Student: The target is the copper chaperone PCu(A)C from Hyphomicrobiales: MKNIAHTLACFAAVLALAGSSAQAGDATAGDIVITQAWSRATPSGAKVAGGYLTIENKGAAPDRLISGSGDVAGKFEIHEMAMNNGVMTMRPLDKGLSIEPGKTVKLAPGGHHLMLMDLKQPLKEGDKVPVTLQFEKAGKVTLSLDVQSVGAKGPAGADKK

The starting minibinder is: ESPMEVLRRLLRRLIARGGEYTLEEFEEFRRYFRAHRGEVEKDPEFRRIMEANRRESDKIFFQLLERQ

Predicted starting complex, target first:
Amino acid sequence: MKNIAHTLACFAAVLALAGSSAQAGDATAGDIVITQAWSRATPSGAKVAGGYLTIENKGAAPDRLISGSGDVAGKFEIHEMAMNNGVMTMRPLDKGLSIEPGKTVKLAPGGHHLMLMDLKQPLKEGDKVPVTLQFEKAGKVTLSLDVQSVGAKGPAGADKK
Amino acid sequence: ESPMEVLRRLLRRLIARGGEYTLEEFEEFRRYFRAHRGEVEKDPEFRRIMEANRRESDKIFFQLLERQ
């Protein structure tokens, strides 16, 4: 039995599927586009976690991220971390986070972040954590945070290897 | 002064800063916390300090997670 011609047919289907698998992850409300939503796994007993994502305002008017919520945590805050003259500052943005027209704001470790407080359960690597963000103009946006490893520095694939 | 008495004092100092503390202050606390983690879990007074100051303690603990 000779299986001479069977090897070449598989690669075309794989490429087509790879293109299709890029469909999920983004969320849109009005002029607001959210991408790269992620979190870190938490150690046992942790009561807080970070939420990170990228927010683009494609509109001509400013908008503002006011708040967040989700069943995973009792409270969400928007925080800013800064370092000035050797002093670390971590403070809530009580008036929310402004996103100017045409600008992109990135929430990332060491900068702006969502702070998920009073966690009801640990975040485990591989979890998808539903959250709802409230924007002043765009309204509500529901999305999922993709939970990465404990030491992850970015969204999916950043801590591979 | 015992290691846990030191650690409780360092925690109270960071809490009193209200989210603005030097890297030096934070690193001193982080080093003691890491060295005595097992004892922290068994110290009711450390837990009471954290619970009484939940918002500030959550910020400090978040930074511990970020700077592992």

Tutor: All structures and binding changes here are computed, with no measurement to confirm them.

Student: Binder Tyr21 rests against target Met88, and their backbones share a hydrogen bond. Would the binder bind better or worse after Tyr21 to Phe?

Tutor: Better, by prediction, so this becomes the current lead. Phe keeps both interactions. The hydroxyl seems dispensable, though the contacts don't explain why removing it helps.

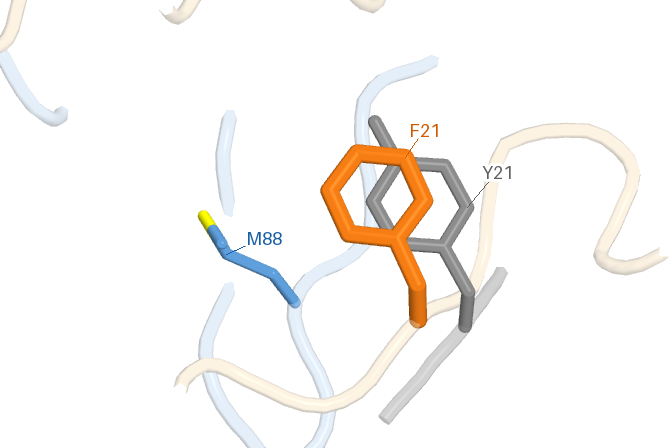
Tyr21 to Phe beside target Met88, with the old side chain gray, the new one orange and target residues blue. Here and below, any dashes link polar atoms that lie close in one sampled model; the description keeps to bonds found in a majority of the models.

Student: Binder Asp58 touches target Val48, Gln68 touches target Val150, and Phe62 nestles among target Val48, Ala49, Gly50, Met90, His113 and Met115. Is the mutant with Asp58 to Lys, Phe62 to Met and Gln68 to Leu a stronger binder than the current lead?

Tutor: No, it is predicted to be far weaker, with no reliable bound arrangement. Losing the well-surrounded ring is a plausible cause, but the three mutations can't be separated.

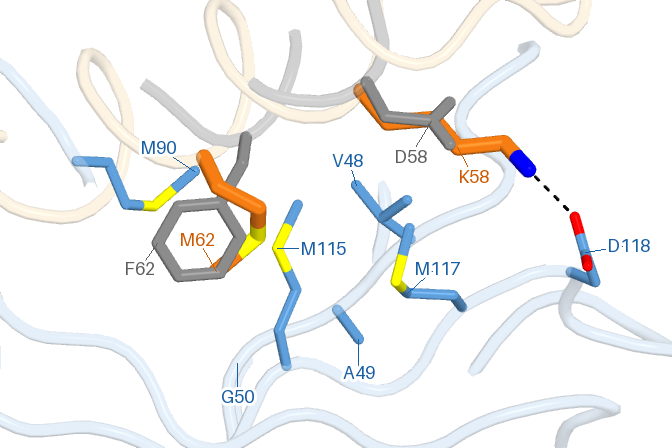
Phe62 to Met and Asp58 to Lys near target Val48, Met90, Met115 and Asp118.

Student: Binder Arg67 grazes target Arg40 and Met88. Can Arg67 to Glu be regarded as beneficial?

Tutor: No, it is modelled as detrimental. Glu only brushes Arg40, and binder Gln63 loses contact with target Met90. No salt bridge forms, so there may be nothing to repay that lost packing.

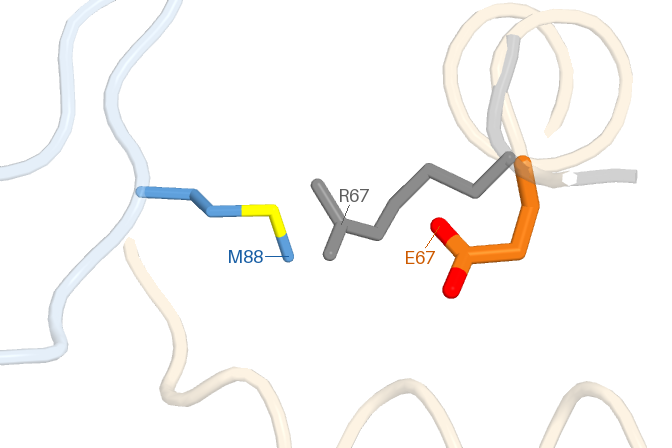
Arg67 to Glu beside target Met88.

Student: Back to binder Phe62, in its largely nonpolar pocket. What does Phe62 to Tyr do to binding?

Tutor: Nothing notable; predicted binding holds steady, and Phe stays. Tyr keeps the pocket contacts except target Val48 and hydrogen-bonds to target Tyr52, while binder Glu66 loses its own bond to Tyr52. The gain and losses probably cancel.

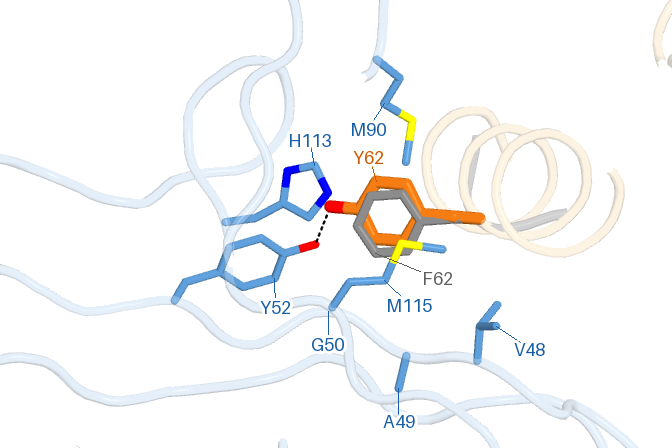
Phe62 to Tyr among target Tyr52, Met90, His113 and Met115.

Student: Take binder Asp58, Phe62 and Gln68 again, on the target's Val48, pocket and Val150 respectively. How do Asp58 to Asn, Phe62 to His and Gln68 to Leu change binding?

Tutor: They erode predicted binding severely, leaving the binder's placement uncertain. His is smaller and more polar than Phe and may suit the pocket poorly, though the other mutations could contribute.

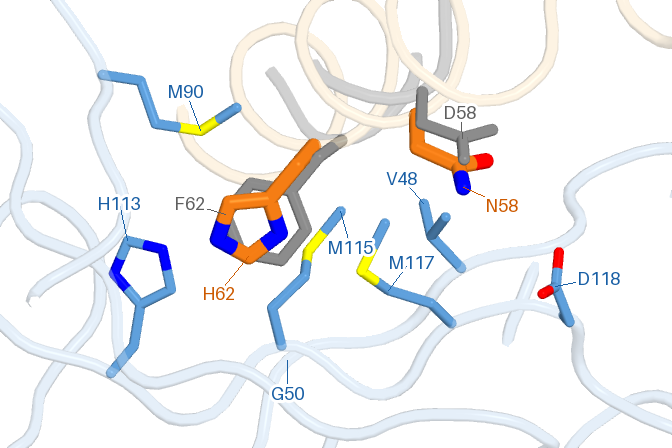
Phe62 to His and Asp58 to Asn near target Val48, His113 and Met117.

Student: What is the expected effect of Phe62 to Arg alone, replacing the ring that lies against target Met90 and Met115?

Tutor: It is expected to diminish binding greatly, and no convincing complex emerges. This mutant isolates position 62: a flexible, charged side chain is probably costly to bury where a flat, nonpolar ring fits.

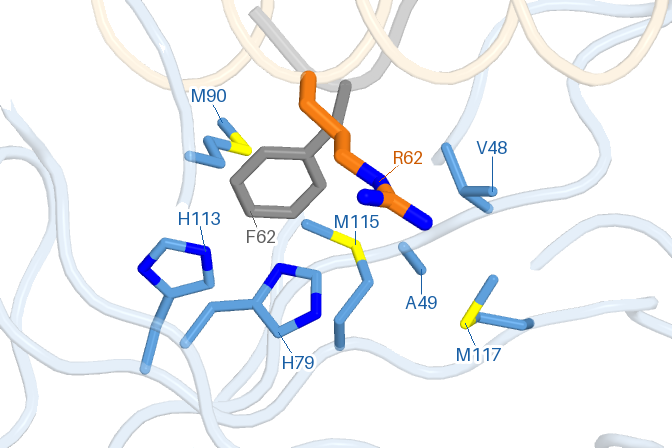
Phe62 to Arg among target Val48, His79, Met90 and Met115.

Student: Binder Arg55 forms a salt bridge with target Glu77, near target Lys75, and binder Lys59 leans on target Met90. Binder Glu66 touches target Pro109 and hydrogen-bonds with target Arg40, Tyr52 and Gly110. Is binding better or worse after Arg55 to Met, Lys59 to Ala and Glu66 to Gln?

Tutor: Far worse, the prediction says, with no dependable structure to inspect. Phe62 is still present, so it apparently needs support from at least some of these charged neighbours.

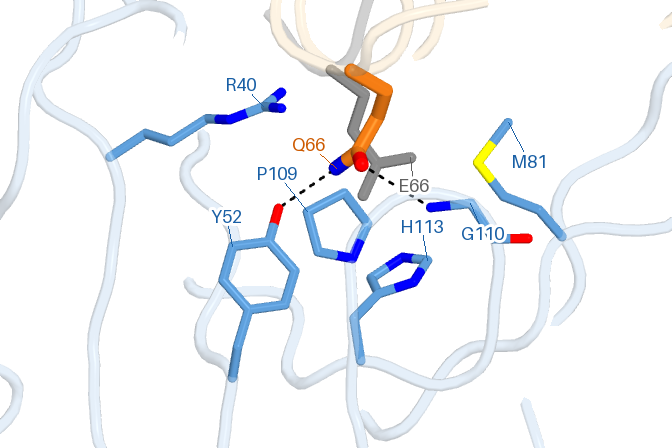
Glu66 to Gln near target Arg40, Tyr52, Pro109 and Gly110.

Student: Binder Phe21 lies on target Met88 and Asp58 on target Val48. Binder Leu65 touches target Pro43 and Val48, and its backbone bonds to target Arg40. Do Phe21 to Leu, Asp58 to Ser and Leu65 to Met make a stronger binder?

Tutor: No, a weaker one, as computed. Leu21 keeps the backbone bond to Met88 but no longer packs against it. Ser58 and Met65 retain the packing at their positions, though the Arg40 bond disappears. Either loss might matter.

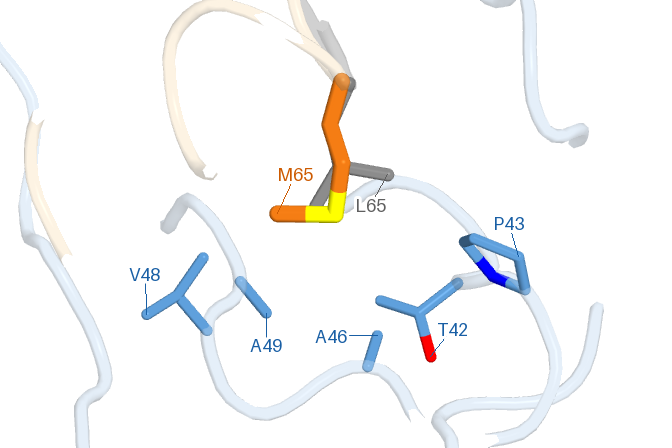
Leu65 to Met near target Pro43, Ala46 and Val48.

Student: With binder Phe21 on target Met88, Phe62 in the pocket and Glu66 bonded to target Tyr52, can Phe21 to Val, Phe62 to Asn and Glu66 to Thr be considered beneficial?

Tutor: No, they are predicted to be highly detrimental, and the binder can't be placed with confidence. All three side chains shrink, which probably strips packing from several places at once.

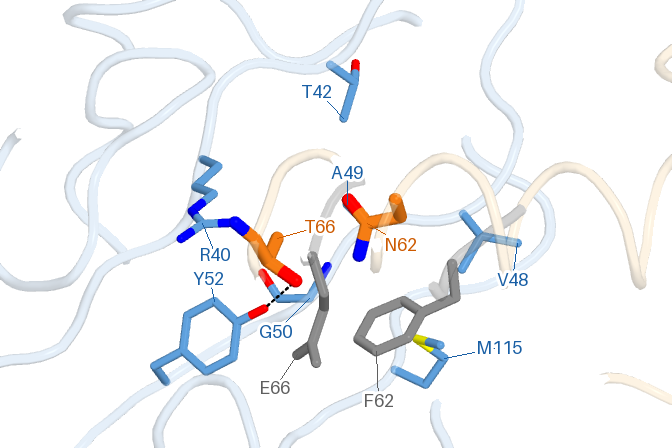
Phe62 to Asn and Glu66 to Thr near target Arg40, Val48 and Tyr52.

Student: Binder Arg55 pairs with target Glu77, Glu66 bonds to target Arg40, Tyr52 and Gly110, and Gln68 meets target Val150. What do Arg55 to Glu, Glu66 to Asp and Gln68 to Trp do?

Tutor: They weaken modelled binding. Glu55 has no lasting partner, perhaps repelled by Glu77. The shorter Asp66 keeps only target Pro109 and Gly110, and binder Gln63 leaves target Met90. Trp68 covers target Val150 and Gly151, and binder Glu41 reaches target Ser44, apparently without compensating.

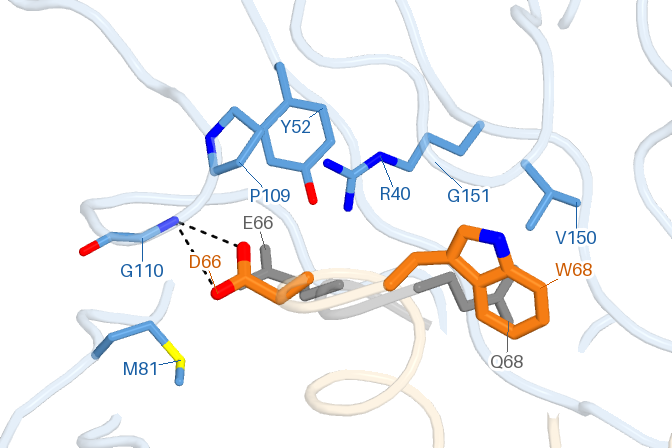
Glu66 to Asp and Gln68 to Trp near target Tyr52, Gly110, Val150 and Gly151.

Student: Binder Gln63 sits against target Met81 and Met90. Explain briefly how Gln63 to Trp changes binding.

Tutor: It boosts predicted binding, and this mutant becomes the current lead. Trp spans target Met81, Met88 and Met90. Binder Phe62 and Glu66 also gain contact with Met81, although Glu66 loses its bond to target Tyr52. Flexible methionines pack well around aromatic rings, which likely explains the gain.

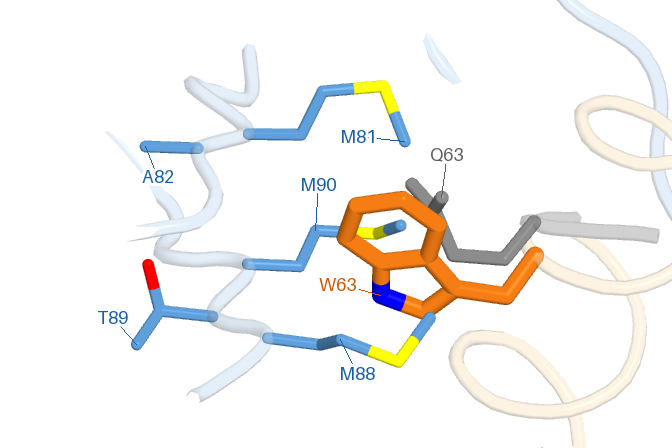
Gln63 to Trp among target Met81, Met88 and Met90.

Student: Binder Leu23 touches target Met83 and Met88 and shares a backbone hydrogen bond with target Gly86. Would binding be better or worse after Leu23 to Arg?

Tutor: Neither; it is expected to be similar, so Leu stays. Arg loses Met88 but keeps Met83 and the backbone bond. Its hydrocarbon stem may partly stand in for Leu.

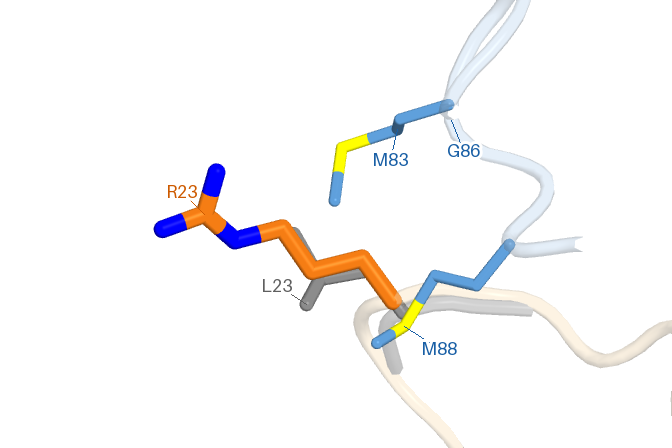
Leu23 to Arg near target Met83, Gly86 and Met88.

Student: Binder Phe21 still has its packing and backbone bond with target Met88. Is the Phe21 to Met mutant stronger than the current lead?

Tutor: No, it is computed to be equivalent, and Phe remains. Met preserves both interactions, suggesting that a nonpolar side chain can serve here without a ring if it reaches Met88.

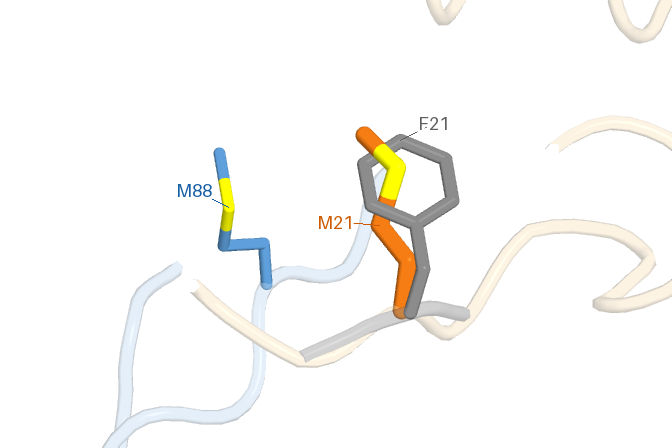
Phe21 to Met beside target Met88.

Student: Binder Arg67 now skims target Met83 and Met88. Can Arg67 to Met be regarded as beneficial?

Tutor: No, it is predicted to be inconsequential and isn't kept. Met makes only glancing contact with Met88, so the position seems too peripheral for a nonpolar side chain to add much.

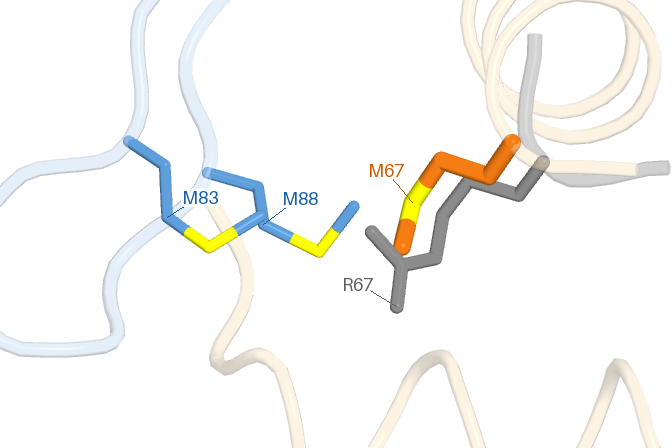
Arg67 to Met near target Met83 and Met88.

Student: Binder Glu24 has no stable target contact, Asp58 touches target Val48 and Met117, and Leu65 touches target Pro43 and Val48. What do Glu24 to Ala, Asp58 to Tyr and Leu65 to Gln do to binding?

Tutor: They strengthen it in the prediction, and all three enter the current lead. Ala24 still has no partner, and Gln65 keeps only Pro43. Tyr58 lies against target Lys47, Val48, Met117 and Asp118, hydrogen-bonding to the last. Replacing a negative charge near Asp118 with a ring that can donate a hydrogen bond could help, but no mutant isolates that change.

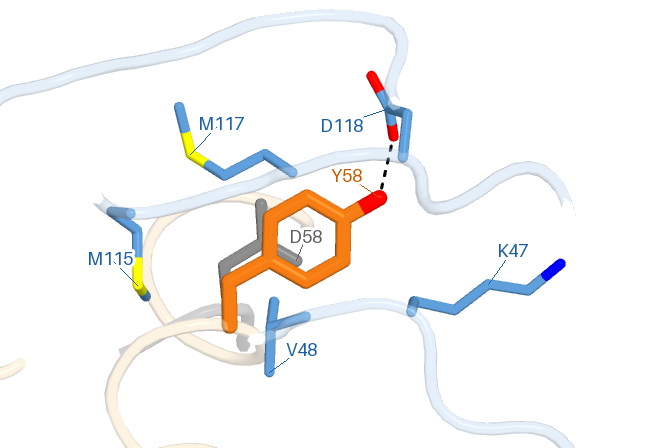
Asp58 to Tyr among target Lys47, Val48, Met117 and Asp118.

Student: Binder Arg54 forms a salt bridge with target Asp118. How does Arg54 to Lys change binding?

Tutor: It leaves predicted binding as is, so Arg stays. Lys hardly reaches Asp118, which suggests the bridge contributes little in this design.

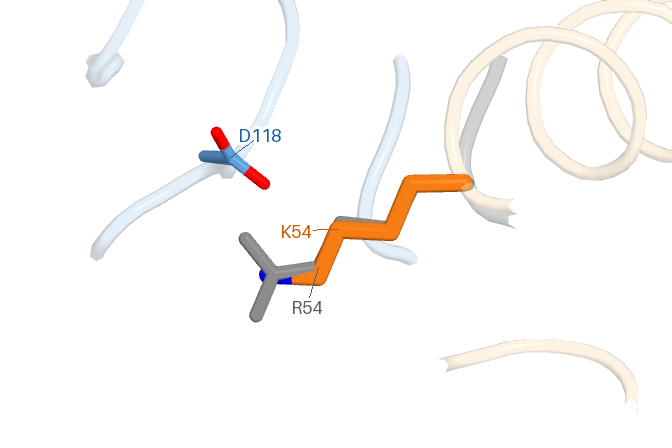
Arg54 to Lys beside target Asp118.

Student: Binder Glu20 rests on target Thr89 and forms a salt bridge with target Arg91. What is the expected effect of Glu20 to Arg?

Tutor: Essentially none is expected, and Glu is retained. Arg loses the bridge but touches target Val87 and Thr89. Binder Leu23 and Trp63 gain packing with target Gly86 and Ala82 respectively, while binder Lys59 loses a hydrogen bond to the target's Met90 backbone. These shifts may balance out.

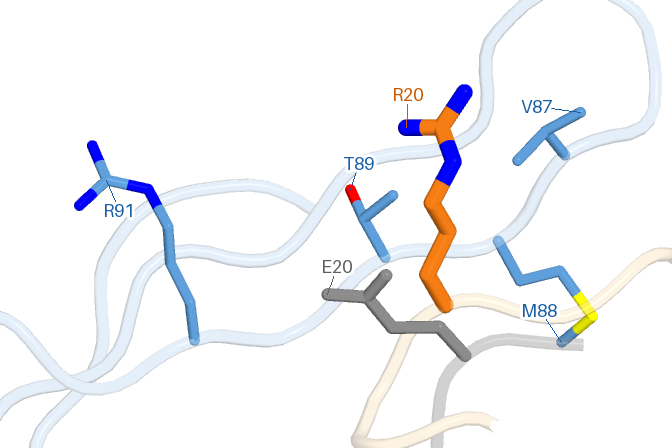
Glu20 to Arg near target Val87, Thr89 and Arg91.

Student: Binder Gly19 lightly brushes target Met88 and Met90, Phe26 lies against Met88, and Phe62 fills its pocket. Would binding be better or worse after Gly19 to Ala, Phe26 to Trp and Phe62 to Val?

Tutor: Far worse, by prediction, with no trustworthy binding geometry. Val is probably too short for the pocket, although the two enlarged residues could also cause crowding.

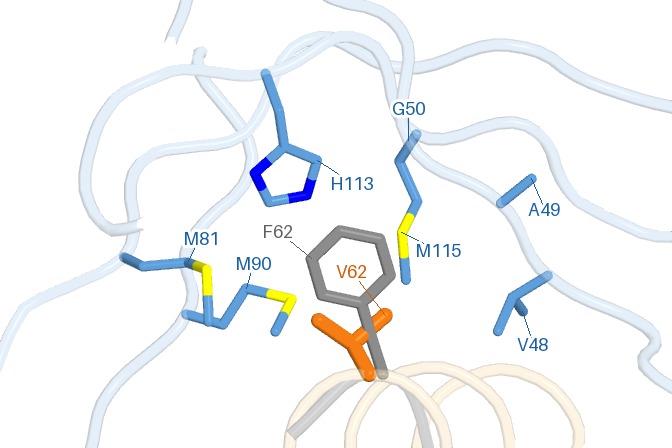
Phe62 to Val, laid onto the earlier design's pose, among target Val48, Met81, Met90 and Met115.

Student: Which design is best overall?

Tutor: The one carrying Tyr21 to Phe, Glu24 to Ala, Asp58 to Tyr, Gln63 to Trp and Leu65 to Gln. It has a confidently modelled interface and is predicted to bind far better than the start.

Its sequence is: ESPMEVLRRLLRRLIARGGEFTLAEFEEFRRYFRAHRGEVEKDPEFRRIMEANRRESYKIFFWLQERQ

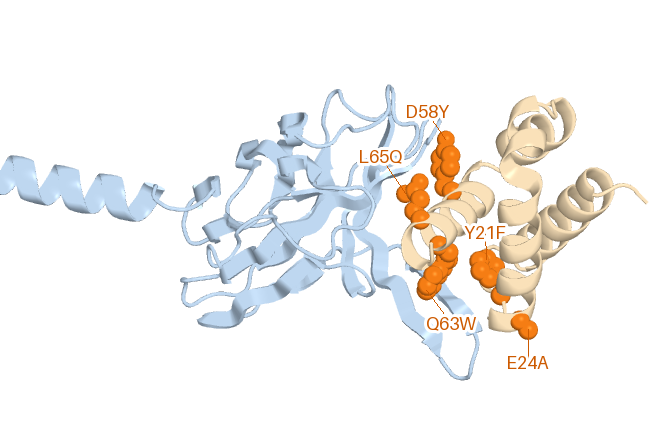
The whole final complex, with the target pale blue, the binder pale orange and side chains that differ from the start as orange spheres.

Student: So what does this target want from a binder?

Tutor: The predictions favor aromatic side chains along the binder's fourth helix, facing the target's methionine-rich strands. Position 62 wants Phe or Tyr in the pocket by target Met90, His113 and Met115, and position 63 suits Trp across target Met81, Met88 and Met90. Tyr58, reaching target Asp118, looks useful, though it is only seen alongside other mutations.

They also favor keeping the backbone bonds from binder positions 21 and 23 to target Met88 and Gly86, with Phe or Met at 21. Binder positions 20, 23 and 54 tolerate the replacements tried. What they disfavor is Arg at 62, Glu at 67, combinations that put Met, His, Asn or Val at 62, and combinations that replace both Arg55 and Glu66, whose final salt-bridge partners are target Glu77 and Arg40.